# Side-chain edits in a minibinder against a Rickettsiales DUF669 domain-containing protein

Target sequence: MQFNDFNNAETSNFDLIKKGTIAKVQVKIKPGGYNDDEHGWTGAYVTKNEASDACYLNCEFTVLNGEHQGRKVWSLIGLYSSKNDNRWGNIGRGFIRAILNSSRGYSNTDESEKASQARKINSLAELDGIEFIAKIDVEIDRDGNDKNVIKTAIDPSHKAYLASEQRQAGSAVDNAVWG

Starting binder sequence: EEEEEESSSSARIEKYKQALYFFYQQVRQVRAADEEEEEGDDDDDDDDDDDSTYSFTIKFYLLALTFLAELEKSDAEDDEQAFEKFKEKLDALQ

Predicted starting complex, target first:
């Protein structure tokens, strides 16, 4: 046995989605049971671990179209942390903004009133089930294995946005046709 | 057939395992975002943080194992002290 030779080893994620893949996904928020009226958090979507003051959404993203249809990717969306002046919460809010731009069809630089309204939600329930165009990445998980994550959401200013939104389920369509 | 009578002890340790998962994800996301802002470059696909990320992941993993081993040997009253030590070491890991 060659314990230090990994050339023939397969990762536990040998069916990884290639880094940079752009696909339509749907969010499912796993209920965390926490509410906080001051933050407007209702519906028990938020998770708060009592060993920390951090609050987050535990999300499952399902690929809806293309050759990876049905694949699931898990990621957290940070909503609050006292560390680093709420850096994690700010990153999470930026990700939610990108999701709303993508889902509702507004460029991130669009400052019109309609775009401003599109970036507002009445509750976290509006994020549960929302569909958007994701850029999928590969990261190293806690155990040292490669795992897919959602890097960001892309909006209509991205060249692949329209094709990815319109791609048929299960098809392996490359975007070269749309030139 | 030997049954585990310490289901509350197993639940106690599982709570901290869930906290470790969350801490890892939180730190990873912040580190990734900070590195992108510091470089100011979105096209950074080659080898951008693989070595430093891999090194951090191994160090986190070893720190987490040490912490969990301490929980298994200690009484529940000592958990918060052990967890505070873990958090201090995690902060210093950077």
């Amino acid at each position: 046995m060659q314990f230090n030779d990994f050339n023939n080893a397969e990762t536990s994620n040998f069916d990884l989605i290639k880094k940079g893949t752009i696909a339509k996904v749907q969010v499912k928020i796993k209920p965390g049971g926490y509410n906080d009226d001051e933050h407007g958090w209702t519906g028990a979507y938020v998770t708060k671990n009592e060993a920390s003051d951090a609050c987050y959404l535990n999300c499952e993203f399902t690929v809806l179209n293309g050759e990876h249809q049905g694949r699931k990717v898990w990621s957290l969306i940070g909503l609050y942390s006292s560390k680093n002046d709420n850096r994690w919460g700010n990153i999470g809010r930026g990700f939610i903004r990108a999701i709303l731009n993508s889902s509702r069809g507004y460029s991130n630089t669009d400052e019109s009133e309609k775009a401003s309204q599109a970036r507002k939600i009445n509750s976290l329930a509006e994020l549960d089930g929302i569909e958007f165009i994701a850029k999928i990445d590969v990261e190293i998980d806690r155990d040292g294995n490669d795992k897919n994550v959602i890097k960001t959401a892309i909006d209509p200013s991205h060249k692949a946005y329209l094709a990815s939104e319109q791609r048929q389920a299960g098809s392996a369509v490359d975007n070269a046709v749309w030139g | 057939e030997e049954e585990e009578e310490e289901s509350s002890s197993s639940a106690r340790i599982e709570k901290y395992k869930q906290a470790l998962y969350f801490f890892y994800q939180q730190v990873r996301q912040v580190r990734a975002a900070d590195e992108e802002e510091e470089e100011g470059d979105d096209d950074d696909d080659d080898d951008d943080d693989d070595d430093s990320t891999y090194s951090f992941t191994i160090k986190f993993y070893l720190l987490a194992l040490t912490f969990l081993a301490e929980l298994e040997k200690s009484d529940a009253e000592d958990d918060e002290q052990a967890f505070e030590k873990f958090k201090e070491k995690l902060d210093a890991l950077q």

Every structure and binding outcome described here was computed, and none was tested by experiment.

## Charged and polar contacts of the helices

The first candidate combined D34E, K87P and D91L, and its predicted affinity was far lower than that of the reference, the best design so far and at this point the starting binder. In the reference, binder D34 and D91 formed salt bridges with target R87 and K83, while binder K87 grazed target A51. The candidate had no reliable pose. Leucine cannot form a salt bridge and proline may have distorted the third helix, but the edits could not be judged separately.

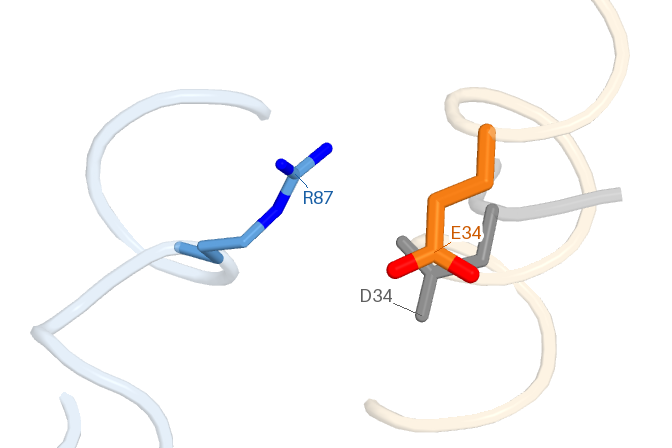
The D34E edit beside target R87, with the old side chain in gray, the new one in orange and target residues in blue. Throughout, dashed lines are the polar contacts of just the one model drawn; the discussion ignores those that don't recur across predictions.

Benchmarked against the reference, the candidate with Y21F, Q29N and F83Y ranked far lower for predicted binding. Binder Y21 and F83 had rested on target L76 and A51, and binder Q29 had hydrogen-bonded to target W88 and the L76 backbone. No dependable pose emerged, although the shorter asparagine might plausibly have failed to span those partners.

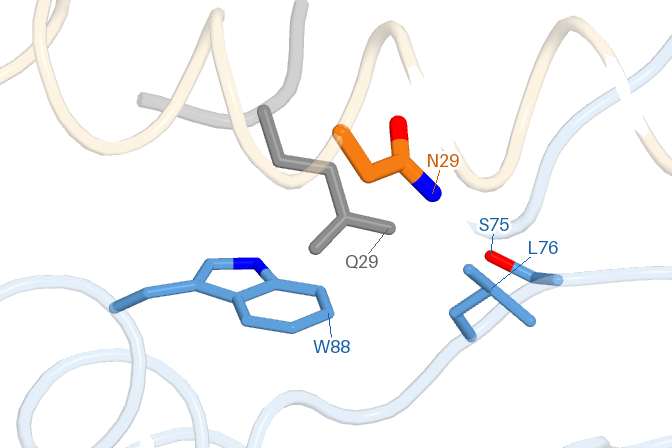
The Q29N edit with target S75, L76 and W88.

Given F23R, Q26E and A32R, the binder was expected to bind far better, and this candidate became the reference. Binder R23 hydrogen-bonded to target S52, where phenylalanine had only packed. Binder E26 preserved the glutamine's hydrogen bond to target S81 and contact with W88, and added packing against K83. Binder R32, replacing an alanine without a steady partner, formed salt bridges with target D137 and E139 despite the nearby positive K151. Binder K15 also gained contacts with target N49 and A51. Better charge matching was a plausible explanation, although no edit was isolated.

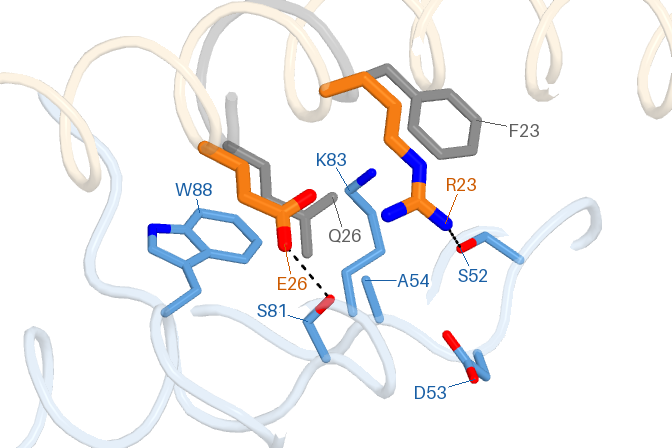
The Q26E and F23R edits with target S52, D53, A54, S81, K83 and W88.

## Backbone hydrogen bonds and the face around target L76 and W88

The candidate carrying Y24R, D44N and F83Q was predicted to bind much less avidly than the reference. Binder Y24 had hydrogen-bonded to the backbone of target I140 and D141 while lying against R142, and binder D44 had paired with target K135. The model could not place the candidate with confidence. Arginine beside target R142 may have been repelled, while the other edits removed the charge facing target K135 and the ring on A51.

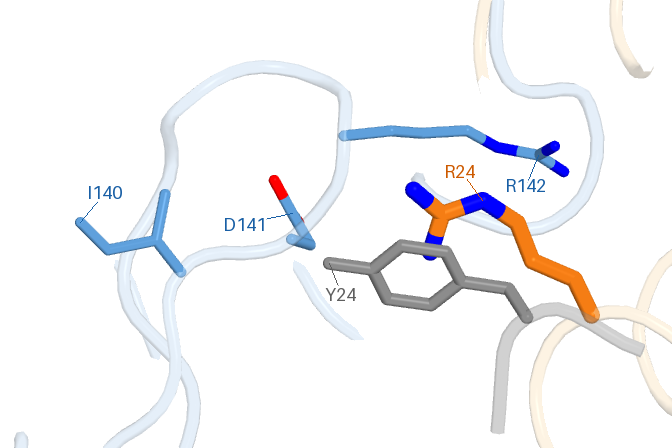
The Y24R edit with target I140, D141 and R142.

The computed binding call for K15D, Q29L and D42N was a large loss. Binder K15 had contacted target N49, E50 and A51, whereas binder D42 had no stable partner. The new pose was uncertain, but aspartate would have brought like charge toward target E50, and leucine could not reproduce the side-chain hydrogen bonding of binder Q29 at target L76 and W88.

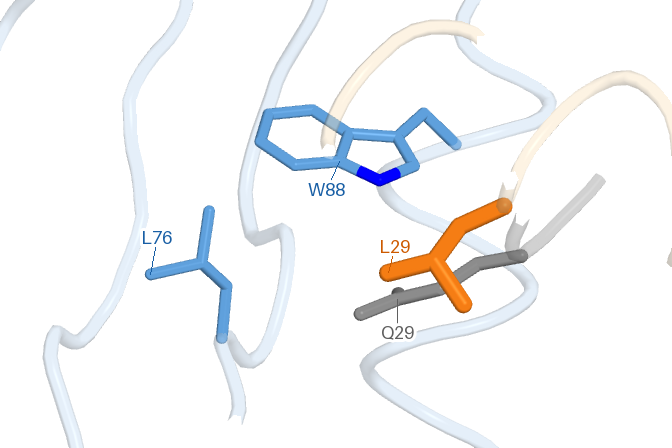
The Q29L edit with target L76 and W88.

With Y21F, Q25E and F83L, affinity appeared lower in the prediction than for the reference. Binder F21 shifted from target L76 to W74 and R142. Binder E25 kept the glutamine's contact with target L76, reached W74 and formed a salt bridge with K147, while binder L83 stayed on target A51. Contacts with target N49 passed from binder K15 and F22 to A19. This rearrangement did not clearly explain the decline, but it showed that a new salt bridge need not improve a design.

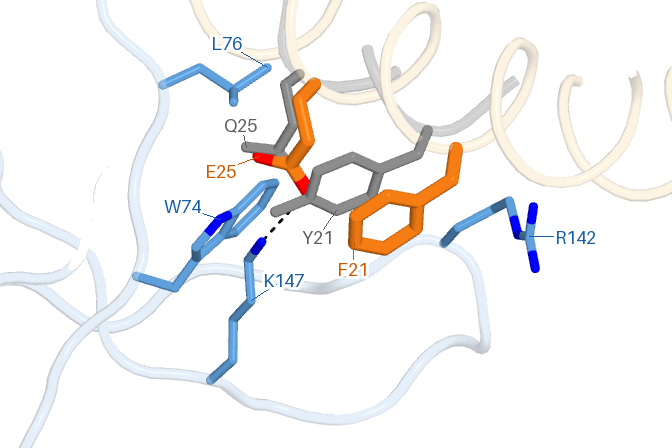
The Y21F and Q25E edits with target W74, L76, R142 and K147.

Set against the reference, the candidate with E26W, R28I and E37D ranked far lower for computed binding. Binder E26 had hydrogen-bonded to target S81, binder E37 had paired with target R87, and binder R28 had only brushed target E139 and I140. No trustworthy pose was obtained. Tryptophan may have been too bulky among target S81, K83 and W88, and aspartate may have fallen short of R87.

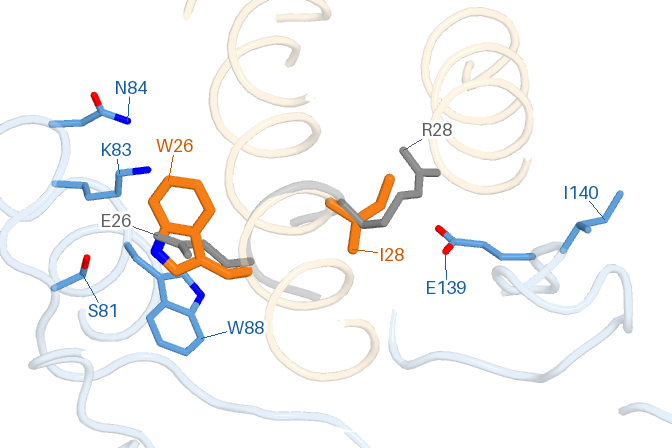
The E26W and R28I edits with target S81, K83, N84, W88, E139 and I140.

## Aromatic residues of the first helix and their neighbours

A binder given K15L, Y24F and A33D was predicted to bind far worse. Binder L15 lost the lysine's contacts with target N49 through A51. Binder F24 still lay against target D141 and R142 but made none of the tyrosine's backbone hydrogen bonds, suggesting a role for the hydroxyl. Binder D33 stayed on target I91 and gained a salt bridge with R87, although placing a charge against isoleucine may have carried a cost.

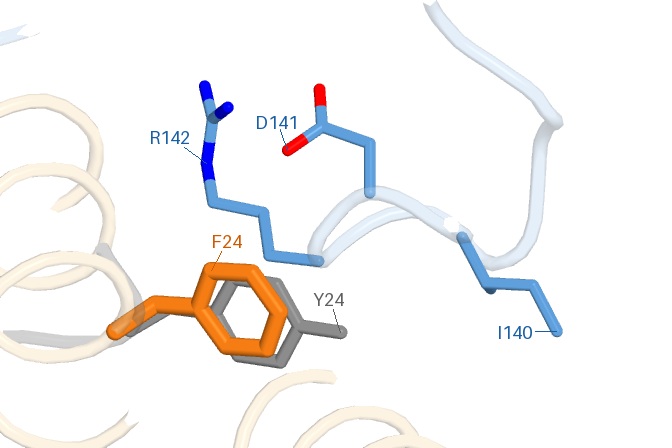
The Y24F edit with target I140, D141 and R142.

The F22Y, R32Q and E36K candidate was expected to bind far less tightly than the reference. Binder Y22 gained a hydrogen bond to target S52 but lost the phenylalanine's packing on W88. Binder Q32 only skimmed target D137 and E139, without the arginine's salt bridges, and binder K36 lost the glutamate's faint contact with target K151. Both the lost aromatic packing and the poorer charge matching could have contributed.

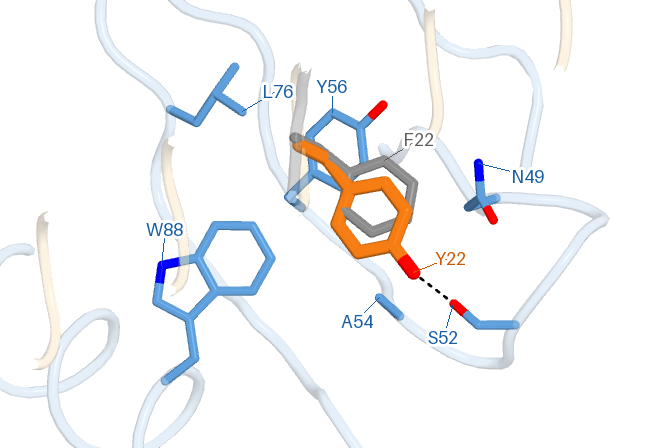
The F22Y edit with target N49, S52, A54, Y56, L76 and W88.

For Y24H, A33K and D34S, the predicted binding call was a loss. Binder H24 kept the backbone hydrogen bond to target I140 but lost the one to D141, along with packing on I140 and R142. Binder K33 remained against target I91, and binder S34 offered target R87 a hydrogen bond in place of a salt bridge. The smaller ring and the more positive surface near target R87 were both plausible costs.

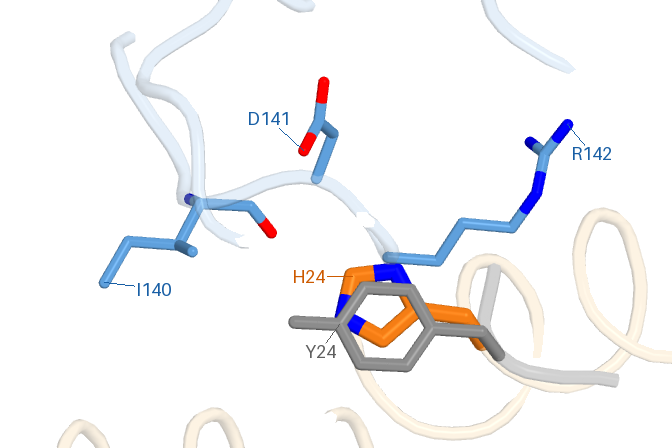
The Y24H edit with target I140, D141 and R142.

With K15I, Q18N and A19Y, modelled affinity was higher, and this candidate replaced the reference. Binder I15 retained only the lysine's packing on target E50, and N18, like the glutamine before it, made only glancing contact. Binder Y19 packed against target N49 and S52, where alanine had scarcely reached N49. Binder Q25 gained a hydrogen bond to the target L76 backbone, while binder F22 and R23 let go of target S52. Fuller coverage of this loop by tyrosine may have helped, although its contribution was not isolated.

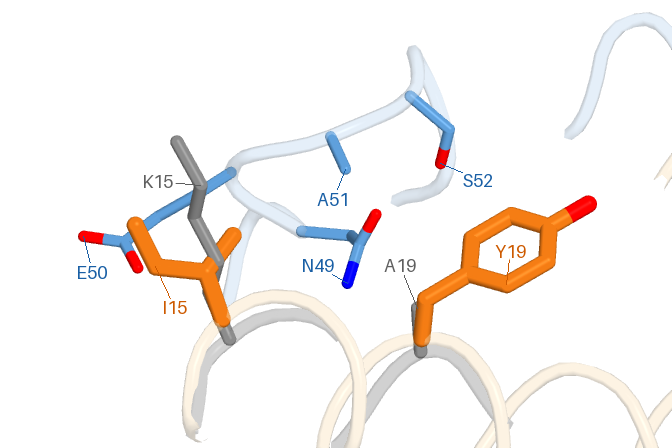
The K15I and A19Y edits with target N49, E50, A51 and S52.

Compared with this reference, the F22M, R28I and V30I candidate ranked far lower for predicted binding. Binder M22 kept the phenylalanine's partners and added target L76, while I28 remained marginal. Binder I30 retained the valine's contacts with target R87 and I91 but traded W88 for N84. Elsewhere, binder Q25 lost its backbone hydrogen bond, and binder Y16 and F60 left target A51 and R142. These scattered losses suggested a subtly altered fit.

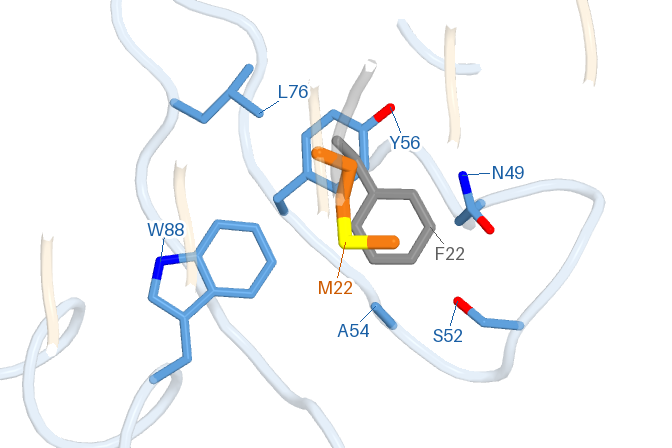
The F22M edit with target N49, S52, A54, Y56, L76 and W88.

## The polar centre and the flanking loops

Once given Q25L, E26R and D48E, the binder was expected to bind far worse. Binder Q25 and E26 had hydrogen-bonded to the target L76 backbone and S81, and binder D48 had paired with target K19. The candidate's placement was unreliable. Leucine removed a polar side chain, and arginine reversed the charge near target K83, either of which might have outweighed the conservative loop edit.

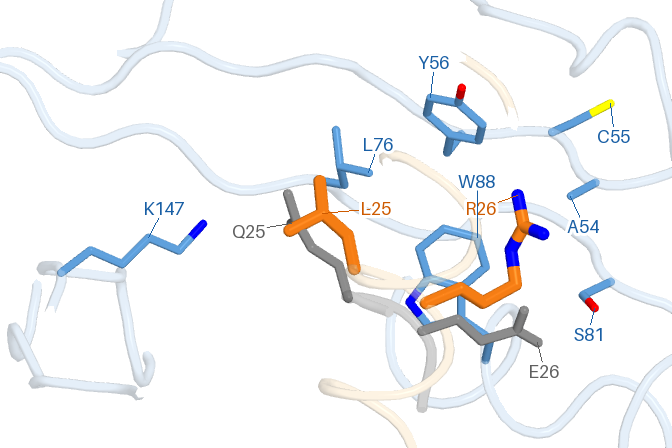
The Q25L and E26R edits, with the candidate laid onto the reference pose, shown with target A54, C55, Y56, L76, S81, W88 and K147.

The K17E, F22M and F83G candidate was predicted to bind less avidly than the reference. Binder E17 turned a slight contact with target R142 into a salt bridge, and binder G83 gave up target A51, whose backbone instead hydrogen-bonded to binder K87. Binder M22 again added target L76 while binder Q25 again lost its hydrogen bond there, hinting that methionine disturbed this site.

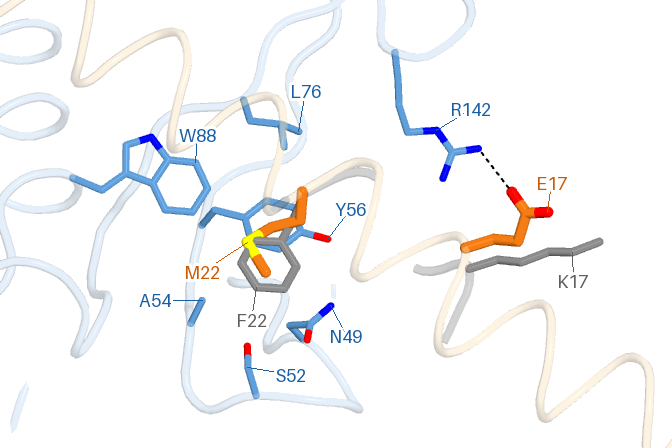
The F22M and K17E edits with target N49, S52, A54, Y56, L76, W88 and R142.

The computed call for E4A, Y19W and F60L was a loss in binding. Binder position 4 had no steady contact before or after. Binder W19 lay on target A51 instead of N49 and S52, and binder L60 lost the phenylalanine's contact with target R142, which binder Y61 took up. The larger ring at position 19 and the smaller side chain at 60 may each have fitted less well.

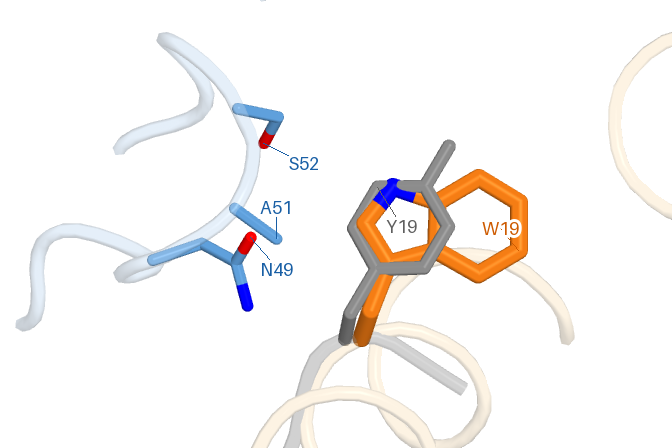
The Y19W edit with target N49, A51 and S52.

## What the predictions favored

The best design carried F23R, Q26E, A32R, K15I, Q18N and A19Y. Its predicted binding was far better than that of the starting binder, and its interface was modelled with confidence.

Final binder sequence: EEEEEESSSSARIEIYKNYLYFRYQEVRQVRRADEEEEEGDDDDDDDDDDDSTYSFTIKFYLLALTFLAELEKSDAEDDEQAFEKFKEKLDALQ

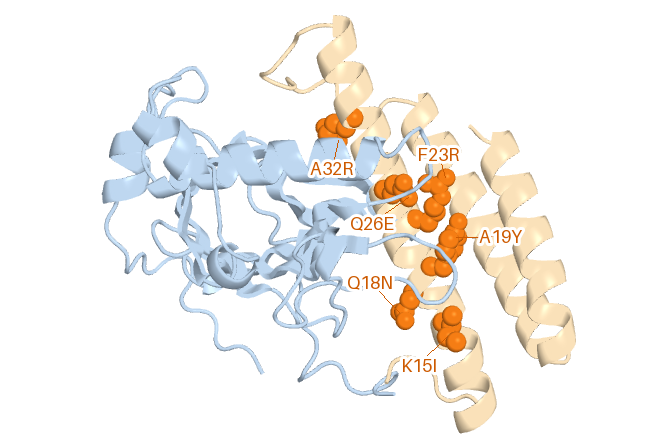
The final complex, with the target in pale blue, the binder in pale orange and the side chains that differ from the start as orange spheres.

Because edits came in groups, preferences at single positions remained inferences. The predictions favored an interface carried by the first helix, with binder F22 against target A54, Y56 and W88, and the compact V30 and A33 against target I91. They favored tyrosine at binder position 19, on target N49 and S52, and at 24, bonding to the backbone of target I140 and D141. The centre suited polar side chains of the right reach, with binder Q25 and Q29 at the target L76 backbone and binder E26 at target S81.

Around this centre, the favored design matched the target's charges, pairing binder R32 with target E139, and binder D34 and E37 with target R87. Binder E36, D48 and D91 met target K151, K19 and K83, respectively, while binder F60 and F83 covered target R142 and A51. The predictions argued against replacing binder F22 or Y24, shortening Q29, putting leucine in the polar centre, placing large aromatic or basic residues at position 26, and adding peripheral salt bridges at the expense of central packing and hydrogen bonds.